The starting design is a 77-residue minibinder that lays a helix and an edge strand against a lipoyl-binding domain-containing protein from Ignavibacteria. All structures and outcomes described here are model predictions, and none comes from an experiment.

Target sequence: MNDRKKLNIDYTVYETFLTKKFVNRKMYAPADPKKITAFIPGSIREIYVRKGQKVKEGDPLFILEAMKMRNSVYSPLNGKIKEVHMVSEQKVAKNQLLIEFE

Starting design: GPPPTIIFINIPIIPKDSKDPGGPIGEINYTVWAKKKLSEKEIDKLALKEIKKARKEIRKQGYKMLPQVKYNAEIIQ

Here is the predicted structure of the unmutated complex.
Amino acid sequence: MNDRKKLNIDYTVYETFLTKKFVNRKMYAPADPKKITAFIPGSIREIYVRKGQKVKEGDPLFILEAMKMRNSVYSPLNGKIKEVHMVSEQKVAKNQLLIEFE
Amino acid sequence: GPPPTIIFINIPIIPKDSKDPGGPIGEINYTVWAKKKLSEKEIDKLALKEIKKARKEIRKQGYKMLPQVKYNAEIIQ
């Protein structure tokens, strides 16, 4: 099986590693889909949303920097921002609540 | 001339219609060059622009990117 595919983005060919996984993972305790927490500890660099803003899946929300890697975080759903619990340049801990959706 | 900026982008993907919140089934890694030294804000802006382009192509191929995308940049001297 070929584990690599080529993608053509803006006349540039990208190679990717694709690994098939089975969908039979055991369920963990459900995460609240309306709460976005810090996946890893780090610093907030940019915030692109505010309380009351409507967003669609894929809209940028914020940038979290950890260990010199920047993480752009995007909305996982269509919704409206209930609360933003962070400010730019704030240091945040793993699992710290950052954004709530209505 | 001014040194180039290289942005390294890593995009984790899953099948387009997956409801499984598990980890990615694959990753896309690529670089984007700028011909000048970029500020941190310019790097973020360019990265978001390029990720937006990649998102469209990833969806055409039957995948979607996960909500967290990693990138970093280096200035080449």
């Amino acid at each position: 099986m070929n584990d690599r595919k080529k993608l053509n983005i803006d006349y540039t060919v990208y190679e990717t590693f694709l690994t098939k996984k089975f969908v039979n993972r055991k369920m963990y305790a459900p995460a609240d889909p309306k709460k976005i927490t810090a996946f890893i500890p780090g610093s907030i660099r940019e915030i692109y949303v505010r309380k009351g803003q409507k967003v669609k899946e894929g809209d940028p929300l914020f940038i979290l920097e950890a260990m010199k890697m920047r993480n752009s975080v995007y909305s996982p759903l269509n919704g409206k921002i209930k609360e933003v619990h962070m400010v730019s340049e704030q240091k945040v801990a793993k699992n710290q609540l950052l954004i709530e959706f209505e | 001339g001014p040194p180039p900026t290289i942005i390294f982008i890593n995009i984790p993907i899953i099948p387009k219609d997956s409801k499984d919140p598990g980890g990615p089934i694959g990753e896309i890694n690529y670089t984007v060059w700028a011909k000048k030294k970029l500020s941190e804000k310019e790097i973020d802006k360019l990265a978001l622009k390029e990720i937006k382009k990649a998102r469209k192509e990833i969806r055409k191929q039957g995948y979607k990117m996960l909500p967290q995308v990693k990138y970093n940049a280096e200035i080449i001297q």

The binder's fourth strand and the loop before it pair with a target strand, through backbone hydrogen bonds from P67, V69 and Y71 to the target's Y74, S72 and R70. Along the binder's helix, E40 and D44 form salt bridges with target R70, while L48 and I51 cover a patch formed by target Y48 and Y74. On the second strand, I28 and Y30 reach the target's L7 and Y14. All substitutions are in the binder, and each round starts from the running best and is judged against it.

Round 1 makes K41N in the helix, where the lysine forms a salt bridge with the target's E46. The variant is predicted to bind worse, so K41 stays. No reliable pose emerges, but asparagine is shorter and uncharged and cannot keep the bridge. The lysine may also offset repulsion between target E46 and the binder's nearby D44.

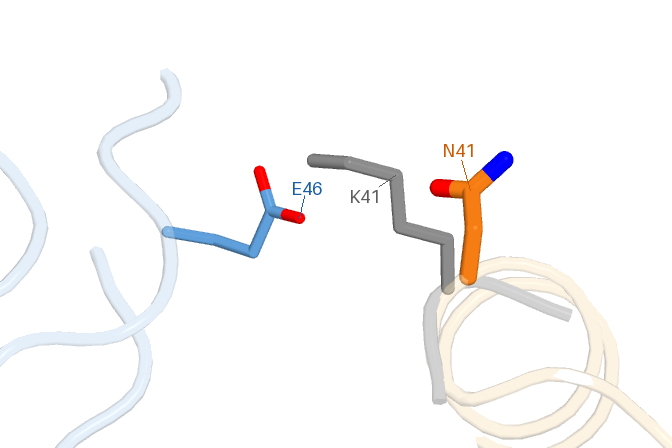
K41N overlaid on the earlier pose near target E46, with the old side chain gray, the new one orange and target residues blue. The close-ups each come from a single predicted structure, whose polar contacts are dashed; the text counts only contacts that most of the models share.

Round 2 pairs K53M with E57L, farther along the helix. K53 has no consistent partner on the target, and E57 only grazes the target's L7. Together the substitutions are expected to hurt, and both are dropped. The variant cannot be placed with confidence, and such sparse contacts do not explain the result. Trading two charges for nonpolar groups may disturb the helix's own surface.

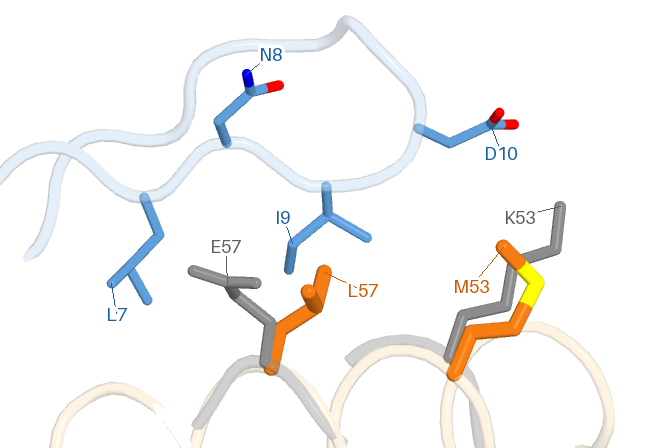
K53M and E57L on the earlier pose, with target L7, N8, I9 and D10.

Round 3 puts G22I and P24I into the loop before the second strand, where G22 brushes the target's R25 and P24 its K21. This is predicted to be advantageous, and the variant becomes the running best. The pose shifts: I22 rests against target F22, I24 finds no lasting contact, and the binder's R55 loses its hydrogen bond to the backbone of target E57. The new hydrophobic contact is a plausible cause, but replacing a glycine and a proline also changes the shapes the loop can take, so neither substitution gets sole credit.

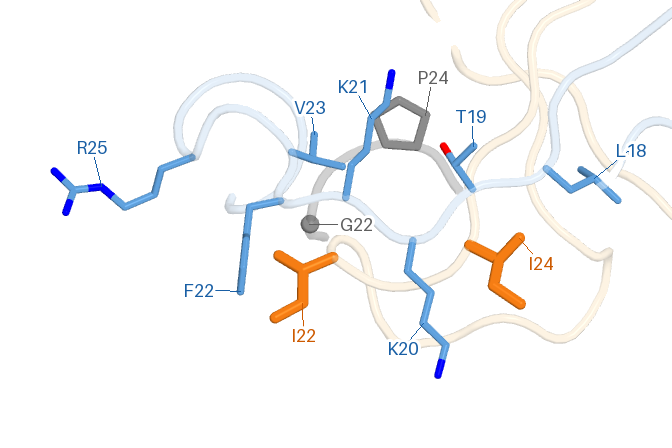
G22I and P24I beside target residues including K21, F22 and R25.

Round 4 combines A54V in the helix with V69S in the fourth strand. A54 makes no regular target contact, whereas V69 hydrogen-bonds through its backbone to the target's S72 and leans on its Y74. The pair is predicted to be severely damaging and is discarded, with no dependable pose to inspect. Serine could keep the backbone bonds in principle, but it favors strands less than valine and offers the tyrosine little nonpolar surface. Added bulk at position 54 may also contribute.

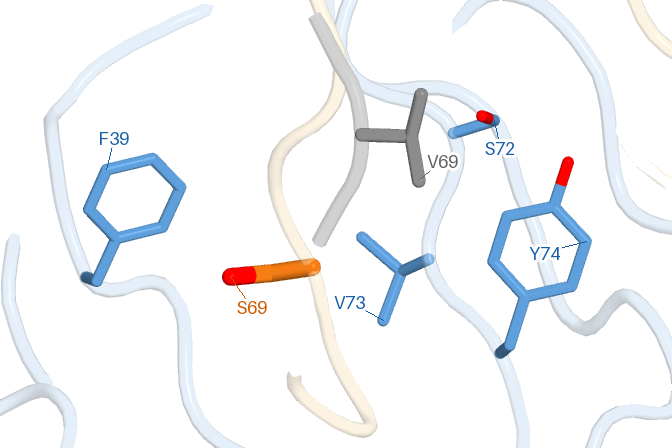
V69S laid onto the earlier pose, with target F39, S72, V73 and Y74.

Round 5 introduces two arginines, K53R in the helix and L66R in the loop before the fourth strand. Neither old residue steadily touches the target. Predicted binding is worse, and the running best stands. The arginines find no partner either, but the binder shifts, regaining the R55 bond to target E57 and losing a hydrogen bond from the V69 backbone to target S72. The cost may therefore be indirect, arising from how the fourth strand is seated.

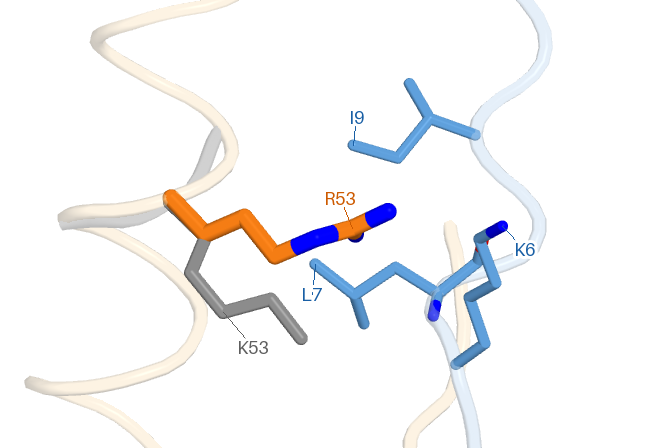
K53R with the old binder laid onto the new pose, near target K6, L7 and I9.

Round 6 changes the second strand with E27K and Y30W. In the running best, E27 lightly touches the target's T16, and Y30 now has no stable contact. These substitutions are expected to hurt badly, and neither is kept. The modelled placement is uncertain, and the old contacts do not account for so large a loss. The charge reversal, the larger ring or both could unsettle the strand.

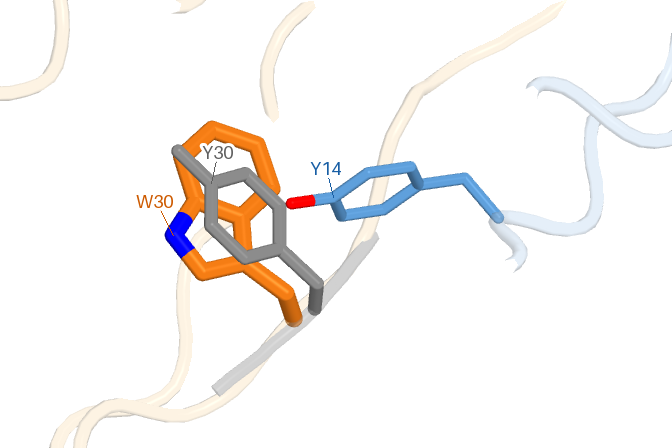
Y30W overlaid on the earlier pose, with target Y14.

Round 7 tries I25V in the second strand and E50V in the helix. I25 sits against the target's V23, while E50 has no settled partner. The variant is predicted to bind better, and both substitutions are carried forward. In a shifted pose, V25 pairs its backbone with target V23 and contacts R25, and V50 meets target I9. The binder's G23 gains a backbone hydrogen bond with target R25, and I24 and I28 reach target F22 and L18, although M65 leaves target Y74. Added backbone pairing and a nonpolar partner for I9 both seem useful, but their shares cannot be separated.

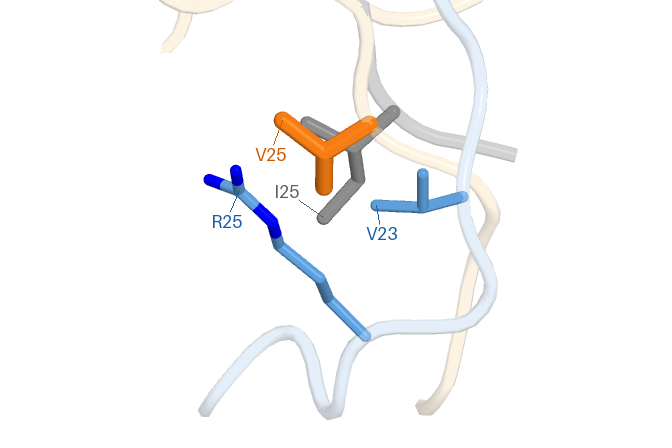
I25V with the old binder laid onto the new pose, beside target V23 and R25.

Round 8 makes I22D in the loop and L48I in the helix, where the old residues lie against the target's K26 and Y48 respectively. The pair is predicted to be tolerated, with no clear change, so the running best keeps I22 and L48. D22 holds the K26 contact and hydrogen-bonds to the backbone of target M27, while I48 touches target P60 as well as Y48. The backbone bond from G23 to target R25 disappears, so gains and losses may cancel.

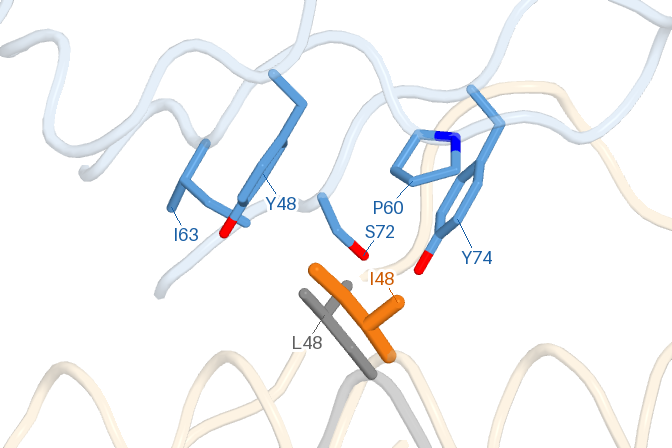
L48I among target Y48, P60, I63, S72 and Y74.

Round 9 brings E57K to the helix and Y63P to the third strand. The binder's E57 has no persistent contact here, and Y63 rests on the target's F22. Binding is predicted to be far worse, and the variant, which has no trustworthy pose, is set aside. Proline removes the aromatic ring and a backbone hydrogen-bond donor, so it could disrupt both contact and strand. An effect of the charge reversal cannot be excluded.

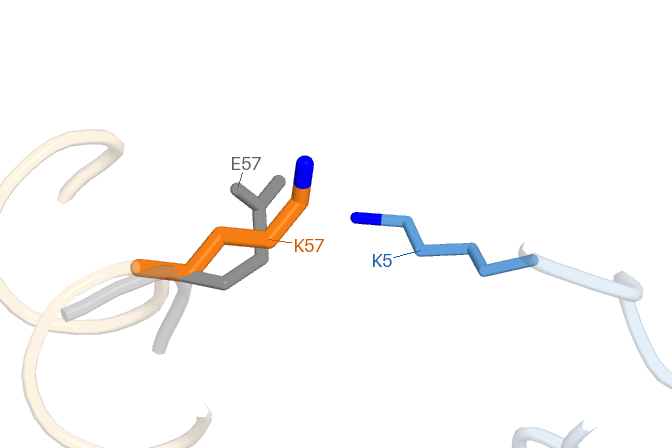
E57K on the earlier pose, with target K5.

Round 10 tests Y30I alone, at a second-strand position that now contacts the target's T16. The substitution is predicted to be highly damaging, so tyrosine stays. There is no reliable pose to show why. Isoleucine generally suits strands, which suggests that the tyrosine's particular shape or hydroxyl matters, for either the interface or the fold. That would also fit round 6, although tryptophan is not tested alone there.

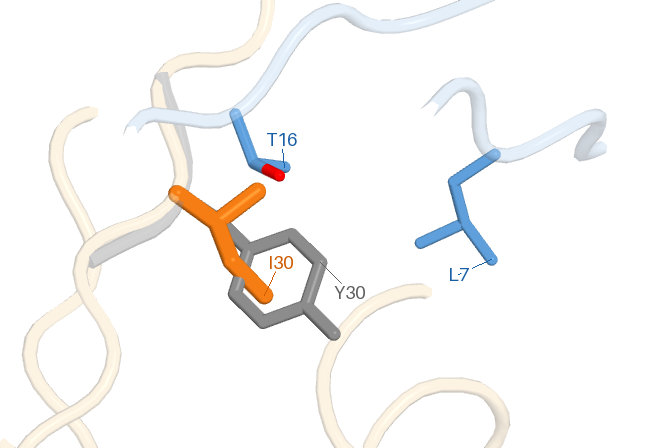
Y30I laid onto the earlier pose, with target L7 and T16.

Round 11 joins D44R in the helix to Q68Y in the fourth strand. D44 touches the target's I63 and forms a salt bridge with its R70, though it also lies near the like-charged target E46. Q68 contacts the target's F39 and hydrogen-bonds to its N71. The combination is expected to hurt greatly and is not retained. With the placement uncertain, one inference is that an arginine facing R70 costs more than any attraction to E46 repays. Tyrosine may also fit poorly in the glutamine's place.

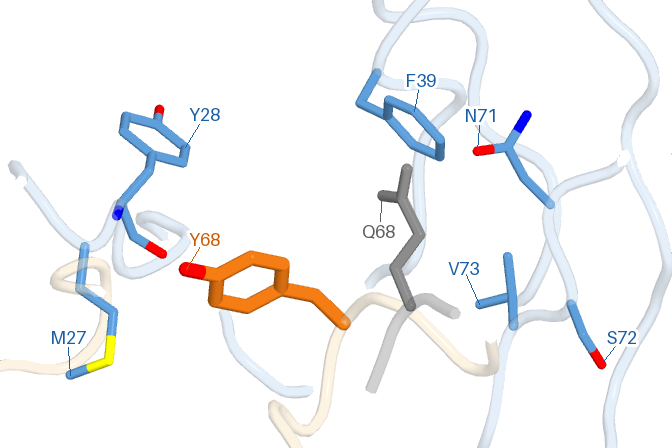
Q68Y on the earlier pose, with target residues including F39, N71 and V73.

Round 12 makes only Q68H, replacing the same glutamine beside target F39 and N71. This variant is predicted to bind far worse, and Q68 remains. Although no convincing pose results, the single substitution shows that the position is sensitive by itself. Histidine can form hydrogen bonds, but its rigid ring probably cannot reproduce the reach and geometry of the glutamine amide.

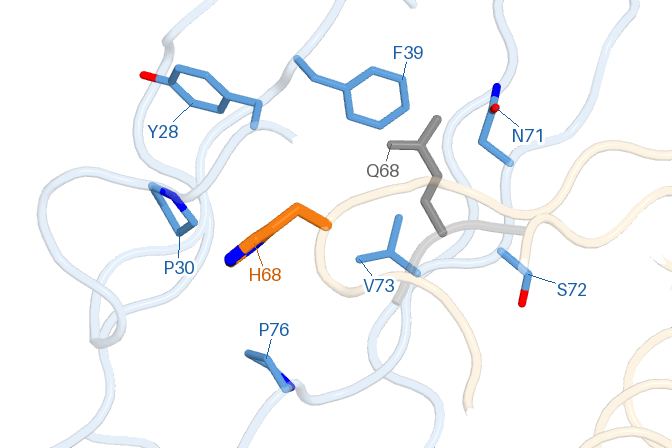
Q68H overlaid on the earlier pose, near target residues including Y28, F39 and N71.

Round 13 couples L48E with Q68N, changing the helix residue that covers target Y48 and the glutamine next to target F39 and N71. The pair is predicted to be very damaging and is rejected. The binder has no well-defined placement. Glutamate would put a charge on a patch that accepts leucine or isoleucine, and asparagine, one carbon shorter than glutamine, may fall short of its partners. Either could be responsible.

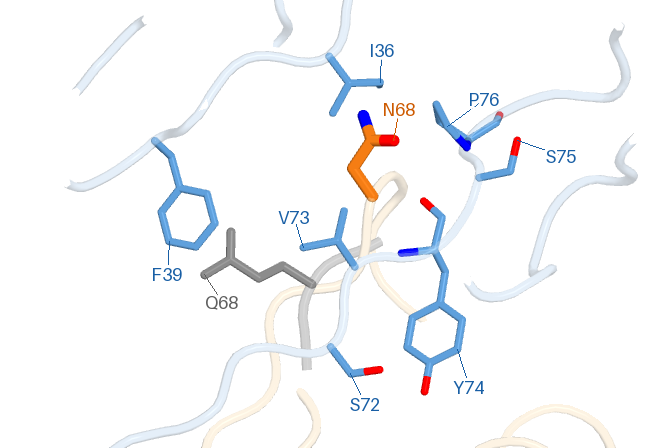
Q68N on the earlier pose, with target residues including F39, S72 and V73.

Round 14 makes V32R in the second strand and V50A in the helix, where the valines meet the target's Y14 and I9 respectively. The prediction is for much worse binding, and both valines stay. No pose is dependable, but each substitution would plausibly weaken the nonpolar surface offered to the target's N-terminal stretch, one by adding a long charged side chain and the other by removing bulk.

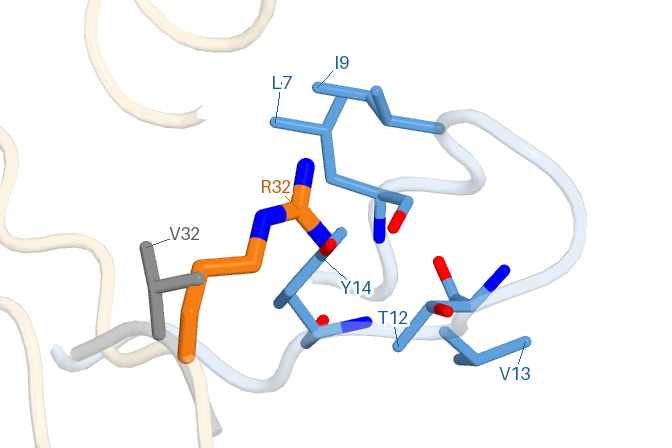
V32R laid onto the earlier pose, with target residues including I9, V13 and Y14.

Round 15 replaces two glycines, with G23Y in the loop and G26I in the second strand. G23 shares a backbone hydrogen bond with the target's R25, and G26 skims its K21 and F22. The substitutions are expected to hurt substantially and are left behind. The variant cannot be positioned reliably. Large side chains may crowd this segment or forbid backbone angles open to glycine, but the round does not tell which position objects.

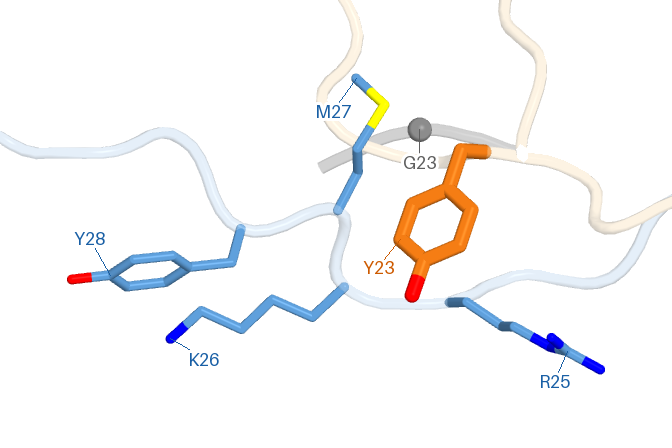
G23Y on the earlier pose, with target R25, K26, M27 and Y28.

Round 16 makes G23E alone, at the loop glycine that bonds to the backbone of target R25. It is predicted to be advantageous and joins the running best. E23 itself loses that bond and only brushes target R25 and K26. The binder's D20, however, now lies against target Y28 and A29 and hydrogen-bonds to the A29 backbone, while I22 leaves target K26 and I28 leaves target L18. The benefit probably comes from a rearranged loop, perhaps aided by a negative charge near two basic residues. Glycine is evidently not required here, so the loss in round 15 more likely reflects the tyrosine, G26I or their combination.

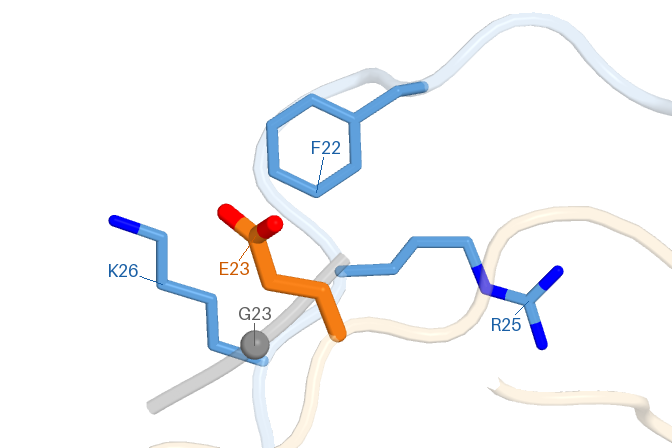
G23E beside target F22, R25 and K26.

Round 17 makes K49T in the helix, where the lysine has only a glancing contact with the target's Y11. Predicted binding is essentially unchanged, and K49 is kept. The threonine settles against target L7, but this contact apparently adds too little to matter.

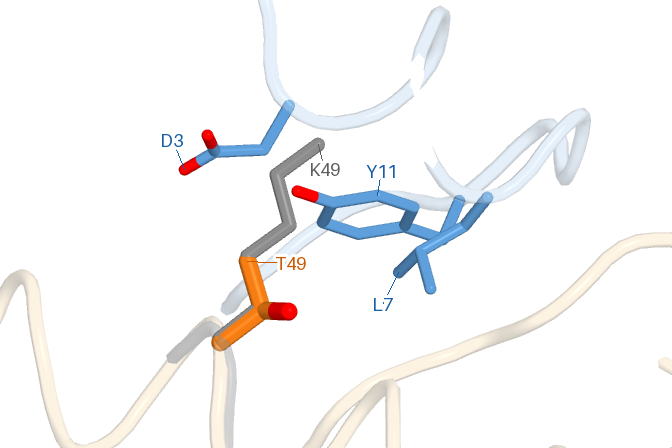
K49T with target D3, L7 and Y11.

The best design overall is the round 16 variant, which carries G22I, G23E, P24I, I25V and E50V and is predicted to bind far better than the start.

Final design: GPPPTIIFINIPIIPKDSKDPIEIVGEINYTVWAKKKLSEKEIDKLALKVIKKARKEIRKQGYKMLPQVKYNAEIIQ

Its interface is modelled with confidence, though several contacts differ from those seen in individual rounds. The pairing along the fourth strand persists. The second strand now pairs extensively too, with backbone bonds from E27, N29, T31 and W33 to the target's L18, T16, Y14 and T12, continued by binder K35 with target D10. In the loop, I22 and I24 bond to the backbone of target M27 and R25.

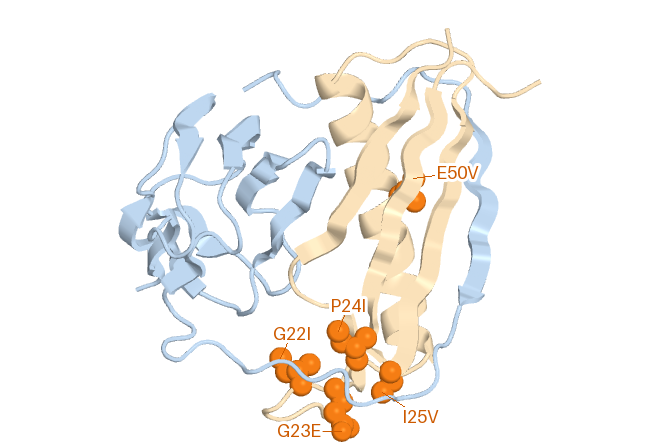
The final complex, with the target pale blue, the binder pale orange and side chains that differ from the start as orange spheres.

The predictions favor a binder that offers this target two strand edges, one for its R70 to Y74 segment and one for its D10 to L18 stretch. On the first, they favor glutamine at binder position 68, beside target F39, and valine at 69, against target Y74. On the second, they favor tyrosine at 30, with nonpolar residues at 32 and at helix position 50 near target V13. The helix does best with lysine at 41, acids at 40 and 44 facing target R70, and aliphatic side chains at 48 and 51 over the target's tyrosines, although 40 and 51 are never varied. The loop is favored with isoleucines at 22 and 24 around a glutamate at 23, followed by valine at 25.

The clearest substitutions to avoid are K41N, Y30I and Q68H, each predicted to be damaging alone. Paired substitutions argue less directly against charges at 32 or 48, a positive residue at 44, proline at 63, serine at 69 and bulk at 26. Positions with no steady target contact also call for care, since changing them can shift the pose and weaken predicted binding.